# Reading substitutions at an antibody interface with a DUF3969 protein

The starting design was an antibody Fv, modelled against a largely helical, acidic surface of a DUF3969 family protein from Xenorhabdus.

Target sequence, possibly one domain of the protein: MKLCYTIEQKHAEKFISFLIVGVLYSLEKKIISIDEAEGFIFQPDEIKSLKKINASRELIDIIEGGCQLEDVESLIPEKLPKNIRELLQETLSVIRNNKEIGRLVEKVITVKSNW

Starting design: VH: QVQLQESGPGLVKPSETLSLTCTVSGGSISRGNANWGWIRQPPGKGLEWIGSIYASGTAYYNPSLKSRVTISVDTSKNQFSLKMNSMTAADTAVYYCARLHDLLINRRRRIRARFFLYWGQGTLVTVSS VL: QSALTQPPSVSGAPGQRVAISCTGSSAYIGPDSVVHWYQQLPRTAPKLLIYGNSQRPSGVPDRFSGSQSGTSASLVITGLQPEDEADYFCQSTDDSTGVIVFGTGTKVTVL

HC and LC mark the antibody's heavy and light chains, and residues without a chain label belong to the target. Numbering is sequential along each chain. All structures and binding outcomes here were estimated computationally, and none has been measured.

The heavy chain supplied most of the interface. Its arginines paired with E38, D61, E64, E70, D71 and E90, while HC N33 and HC H101 added hydrogen bonds. HC F115, HC L117, LC Y51 and LC P57 gathered around the hydrophobic L75. Each trial was built on the best design so far and compared with it.

## Trial 1: HC R31T + HC L103H

HC R31, in CDR-H1, formed salt bridges with E38 and E70, while HC L103, in CDR-H3, lay against Q68 and D71. The variant was predicted to lose affinity and was dropped.

The histidine hydrogen-bonded to Q68 and D71, but the threonine hardly reached either glutamate, and HC R112 lost its bridge to E64. The lost charge pairs may have outweighed the new bonds, though neither substitution was tested alone.

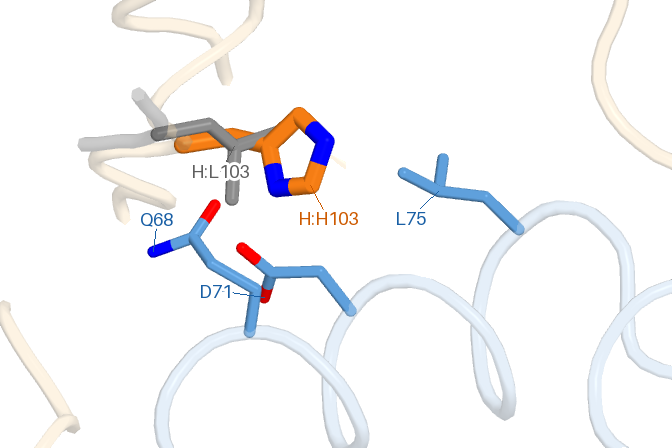
HC L103H beside Q68, D71 and L75, with the old side chain gray, the new one orange and target residues blue. Throughout, dashed lines are the polar contacts of just the one model drawn; some don't hold up in repeat predictions, and the text doesn't count them.

## Trial 2: HC R112K + HC Y118R

In CDR-H3, HC R112 paired with E64 and HC Y118 hydrogen-bonded to S74. For the modelled complex, this was a roughly affinity-neutral change, and it was not adopted.

Neither new side chain held a steady contact. HC R110 picked up a salt bridge to E64, which perhaps compensated.

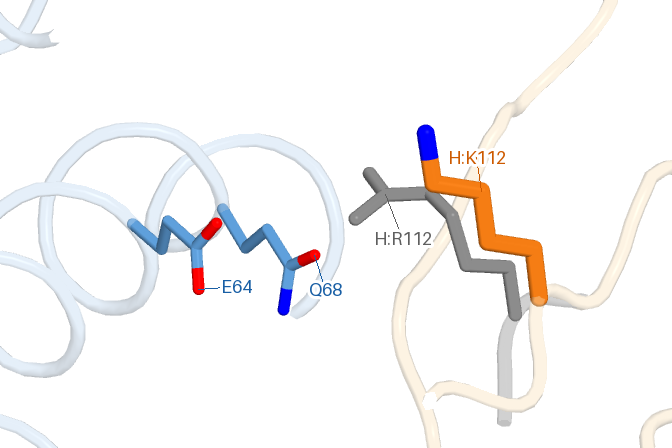
HC R112K with E64 and Q68.

## Trial 3: HC L117I

HC L117, late in CDR-H3, rested on S74 and L75. The variant was predicted to bind far less strongly than the best design so far and was discarded.

It could not be placed reliably on the target, so no contacts explain the result. Isoleucine branches closer to the backbone than leucine and might have disturbed the loop.

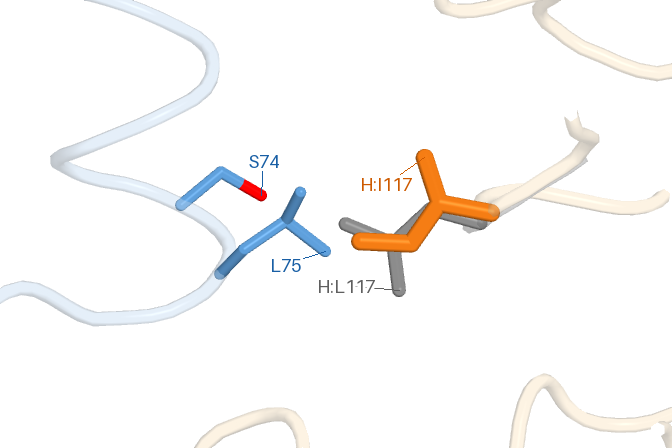
HC L117I with S74 and L75.

## Trial 4: HC F115E

The ring of HC F115, in CDR-H3, sat against L75. The substitution was expected to be highly detrimental to binding and was rejected.

The glutamate only grazed L75. Although new polar contacts formed with Q68 and E64, HC N33 and HC H101 lost hydrogen bonds. A carboxylate is costly to strip of water and was probably a poor partner for leucine.

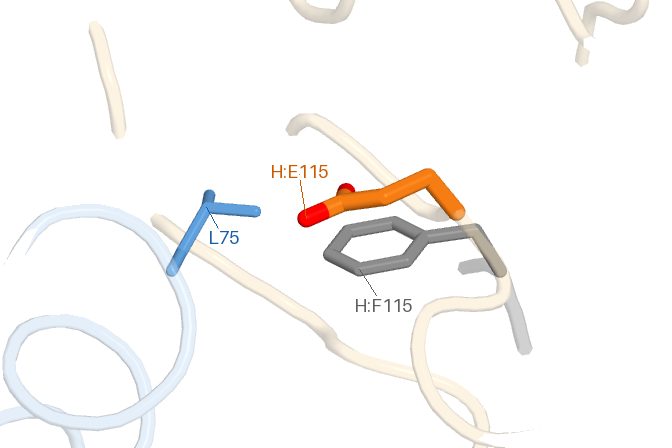
HC F115E with L75.

## Trial 5: HC N33H + HC L104R

HC N33, in CDR-H1, hydrogen-bonded to E38 and the backbones of F42 and C67. HC L104, in CDR-H3, touched E64 and bonded to Q68 through its own backbone. The calculations suggested that the pair left affinity lower, so it was set aside.

The histidine touched E38 and C67 without hydrogen bonding. The arginine paired with D61 and E64 but approached the positive R57, while HC R110 and HC R112 lost their bridges to those acids. The new salt bridges thus seemed only to replace existing ones.

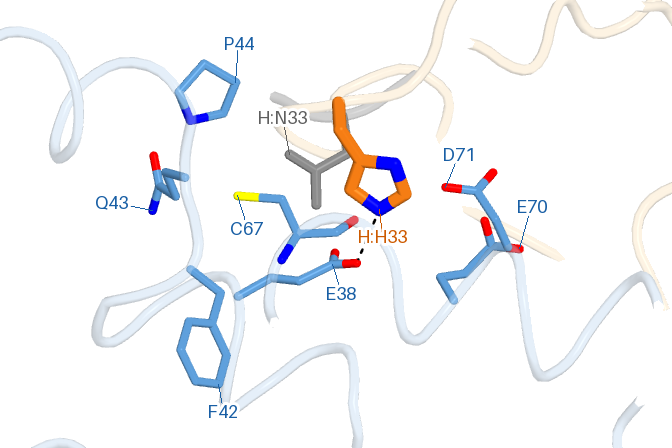
HC N33H with target residues including E38, F42 and C67.

## Trial 6: LC Y51F

The framework residue LC Y51 leaned on L75. Computationally, the variant bound less favorably than the best design so far and was not kept.

Phenylalanine touched both L75 and I76, but contacts elsewhere disappeared, including the bond from HC N33 to E38. The local contacts did not explain why removing the hydroxyl hurt.

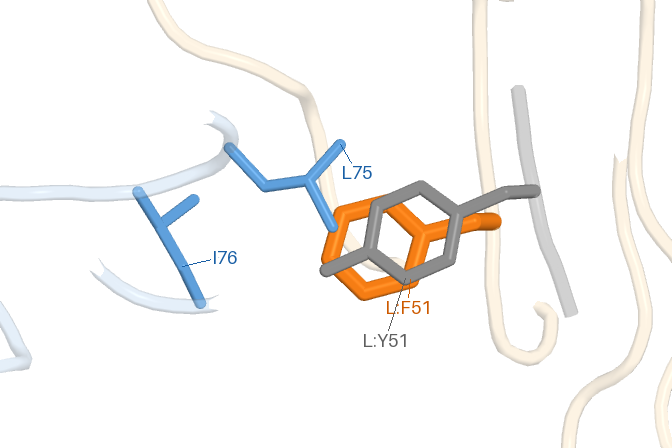
LC Y51F with L75 and I76.

## Trial 7: HC G32P

HC G32, in CDR-H1, only brushed P44. The variant was predicted to gain affinity and became the best design so far.

Proline settled against Q43, HC N33 added packing against E38, and HC R110 reached E64, although two hydrogen bonds to the target's backbone were lost. Replacing flexible glycine with proline may have steadied the loop while adding contact surface.

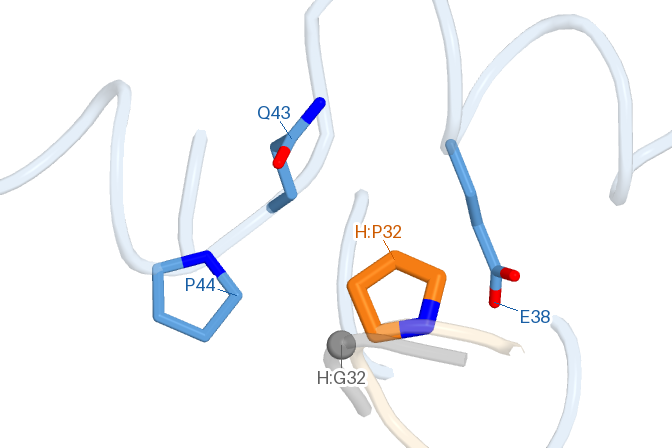
HC G32P with E38, Q43 and P44.

## Trial 8: HC R107K + HC L117N

In CDR-H3, HC R107 lay against D61 and paired with E90, while HC L117 still covered S74 and L75. In the modelled complex, this was an affinity-enhancing change, and both substitutions were carried forward alongside HC G32P.

Lysine preserved the arginine's contacts, and asparagine retained L75. HC H101 gained contact with L75 and LC Y51 with I76, while HC Y118 moved its hydrogen bond to the backbone of S74. This repacking may have outweighed losses at HC R110 and LC P57, but neither substitution can be credited alone.

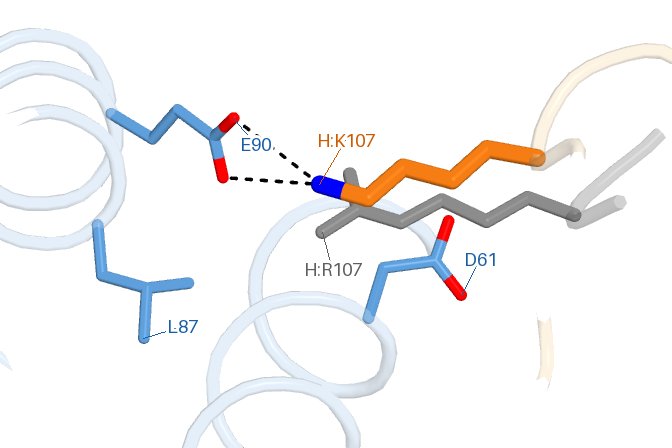
HC R107K with D61, L87 and E90.

## Trial 9: HC L103S + HC L104A

These neighboring CDR-H3 leucines together covered E64, Q68 and D71. The variant was computed to bind much less strongly than the best design so far and was discarded.

No dependable binding arrangement emerged. Shortening both side chains plausibly removed too much of the surface that fitted against the target's helix.

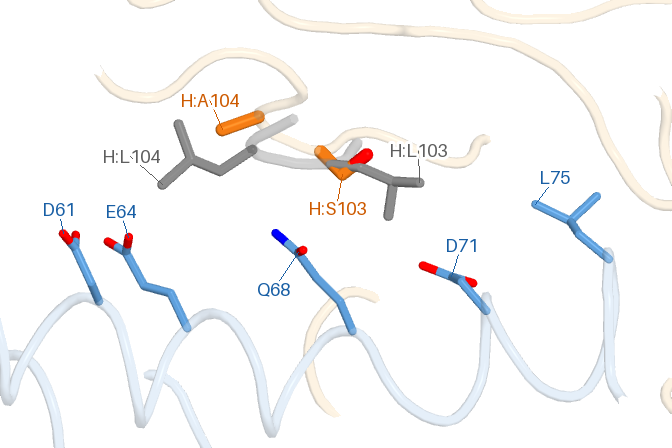
HC L103S + HC L104A with D61, E64, Q68, D71 and L75.

## Trial 10: HC N33H + HC A113G

HC N33 hydrogen-bonded to E38 and the F42 backbone, whereas HC A113, in CDR-H3, had no lasting target contact. The pair was predicted to be detrimental to binding and was dropped.

Histidine kept only the contact with C67, and glycine made none consistently. HC R31 exchanged its salt bridge with E70 for one with D35. As in trial 5, the missing asparagine hydrogen bonds were a plausible cause, though glycine could also have loosened CDR-H3.

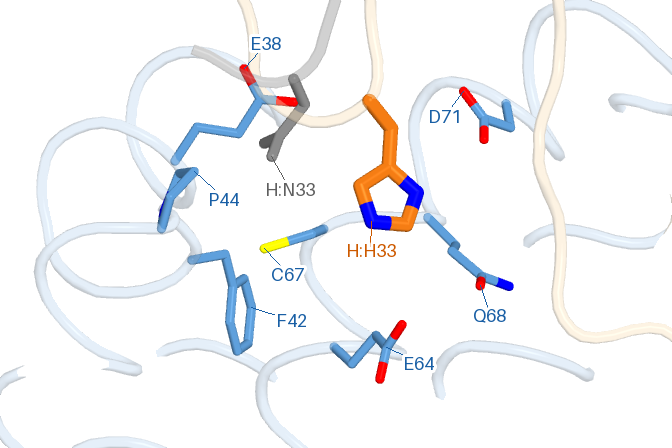
HC N33H amid target residues including E38, F42, P44 and C67.

## Trial 11: LC R56I

LC R56, in CDR-L2, scarcely reached I76. The substitution seemed to leave predicted affinity about where it was, and it was not adopted.

Isoleucine made equally marginal contact, suggesting that this side chain contributed little to the interface.

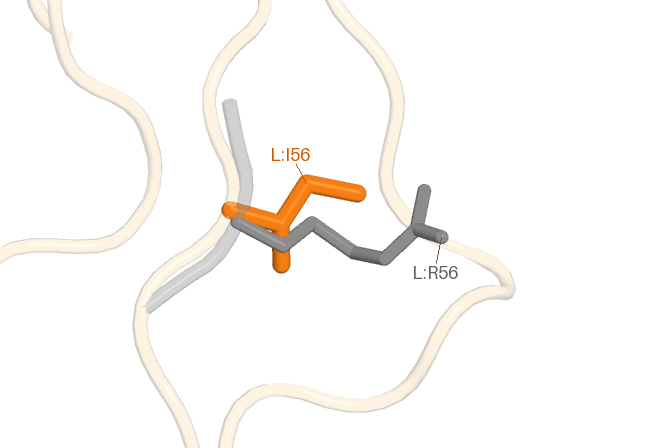
LC R56I, with no target residue near enough to draw.

## Trial 12: HC R110Y + HC F115M

In CDR-H3, HC R110 paired with D61 but sat near the like-charged R57, and HC F115 contacted L75. Computationally, the variant bound unfavorably compared with the best design so far and was rejected.

Tyrosine hydrogen-bonded to R57 but gave up the D61 salt bridge, while methionine stayed on L75. The lost charge pair, the exchange of a rigid ring for a flexible chain, or both could have been responsible.

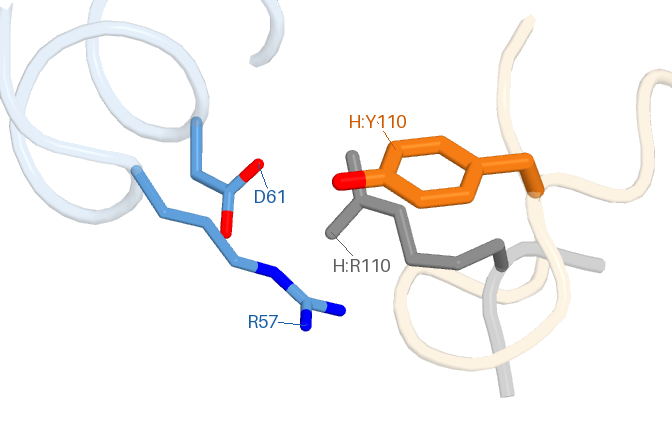
HC R110Y with R57 and D61.

## Trial 13: HC R31W + HC L104Y

HC R31 bridged to E38 and E70, and HC L104 contacted E64 and Q68. The variant was predicted to lose a great deal of affinity and was set aside.

Tryptophan lay against E70 but could form neither salt bridge. Tyrosine kept the leucine's contacts, yet HC R112 let go of E64. Lost charge pairing was again a likely contributor, as in trial 1, possibly compounded by the added bulk.

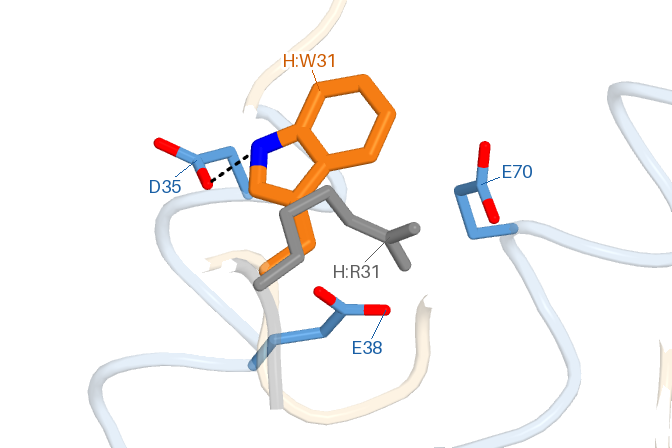
HC R31W with D35, E38 and E70.

## Trial 14: HC N117Y + LC P57R

HC N117 rested on L75, while LC P57, in CDR-L2, now only skimmed L75 and I76. For the modelled complex, this was a strongly affinity-reducing change, and it was not kept.

Tyrosine still touched L75, but arginine found no stable partner. HC Y118 lost its bond to the S74 backbone, and HC L104 and HC K107 lost packing. A large ring may have shifted CDR-H3, or removing proline may have reshaped CDR-L2.

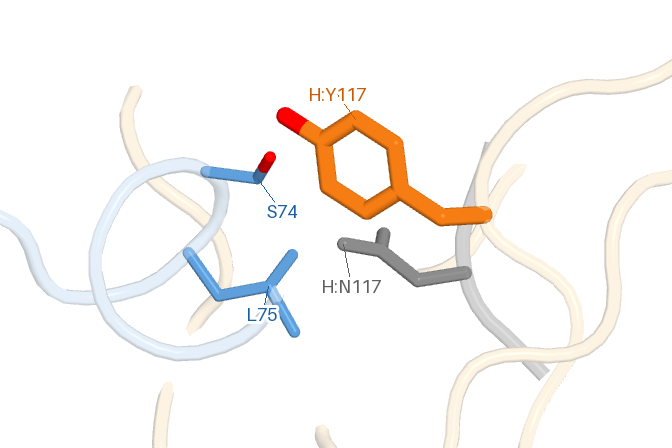
HC N117Y with S74 and L75.

## The final design and the target's preferences

The best design overall carried HC G32P + HC R107K + HC L117N. It had a confidently modelled interface and was predicted to bind better than the starting design.

Final design: VH: QVQLQESGPGLVKPSETLSLTCTVSGGSISRPNANWGWIRQPPGKGLEWIGSIYASGTAYYNPSLKSRVTISVDTSKNQFSLKMNSMTAADTAVYYCARLHDLLINKRRRIRARFFNYWGQGTLVTVSS VL: QSALTQPPSVSGAPGQRVAISCTGSSAYIGPDSVVHWYQQLPRTAPKLLIYGNSQRPSGVPDRFSGSQSGTSASLVITGLQPEDEADYFCQSTDDSTGVIVFGTGTKVTVL

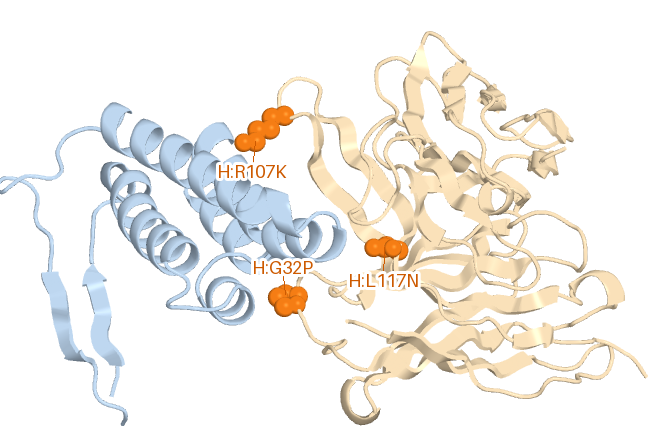
The final complex, with the target pale blue, the binder pale orange and the substituted side chains as orange spheres.

The predictions favored positive side chains facing the target's acids: HC R31 at E38 and E70, HC K107 at E90 and HC R110 at D61. HC R99, never varied, paired with E70 and D71, and HC R112 paired with E64. In CDR-H1, they favored a rigid proline at HC 32 beside a hydrogen-bonding asparagine at HC 33.

For packing, they favored leucines at HC 103 and 104, with the aromatic HC F115 and LC Y51 around L75 and a compact asparagine accommodated at HC 117.

Single substitutions argued against an acid at HC 115, isoleucine at HC 117 and removal of the LC Y51 hydroxyl. Paired substitutions argued, less directly, against neutralizing HC R31 or HC R110, placing histidine at HC 33, shrinking both leucines or putting a large ring at HC 117.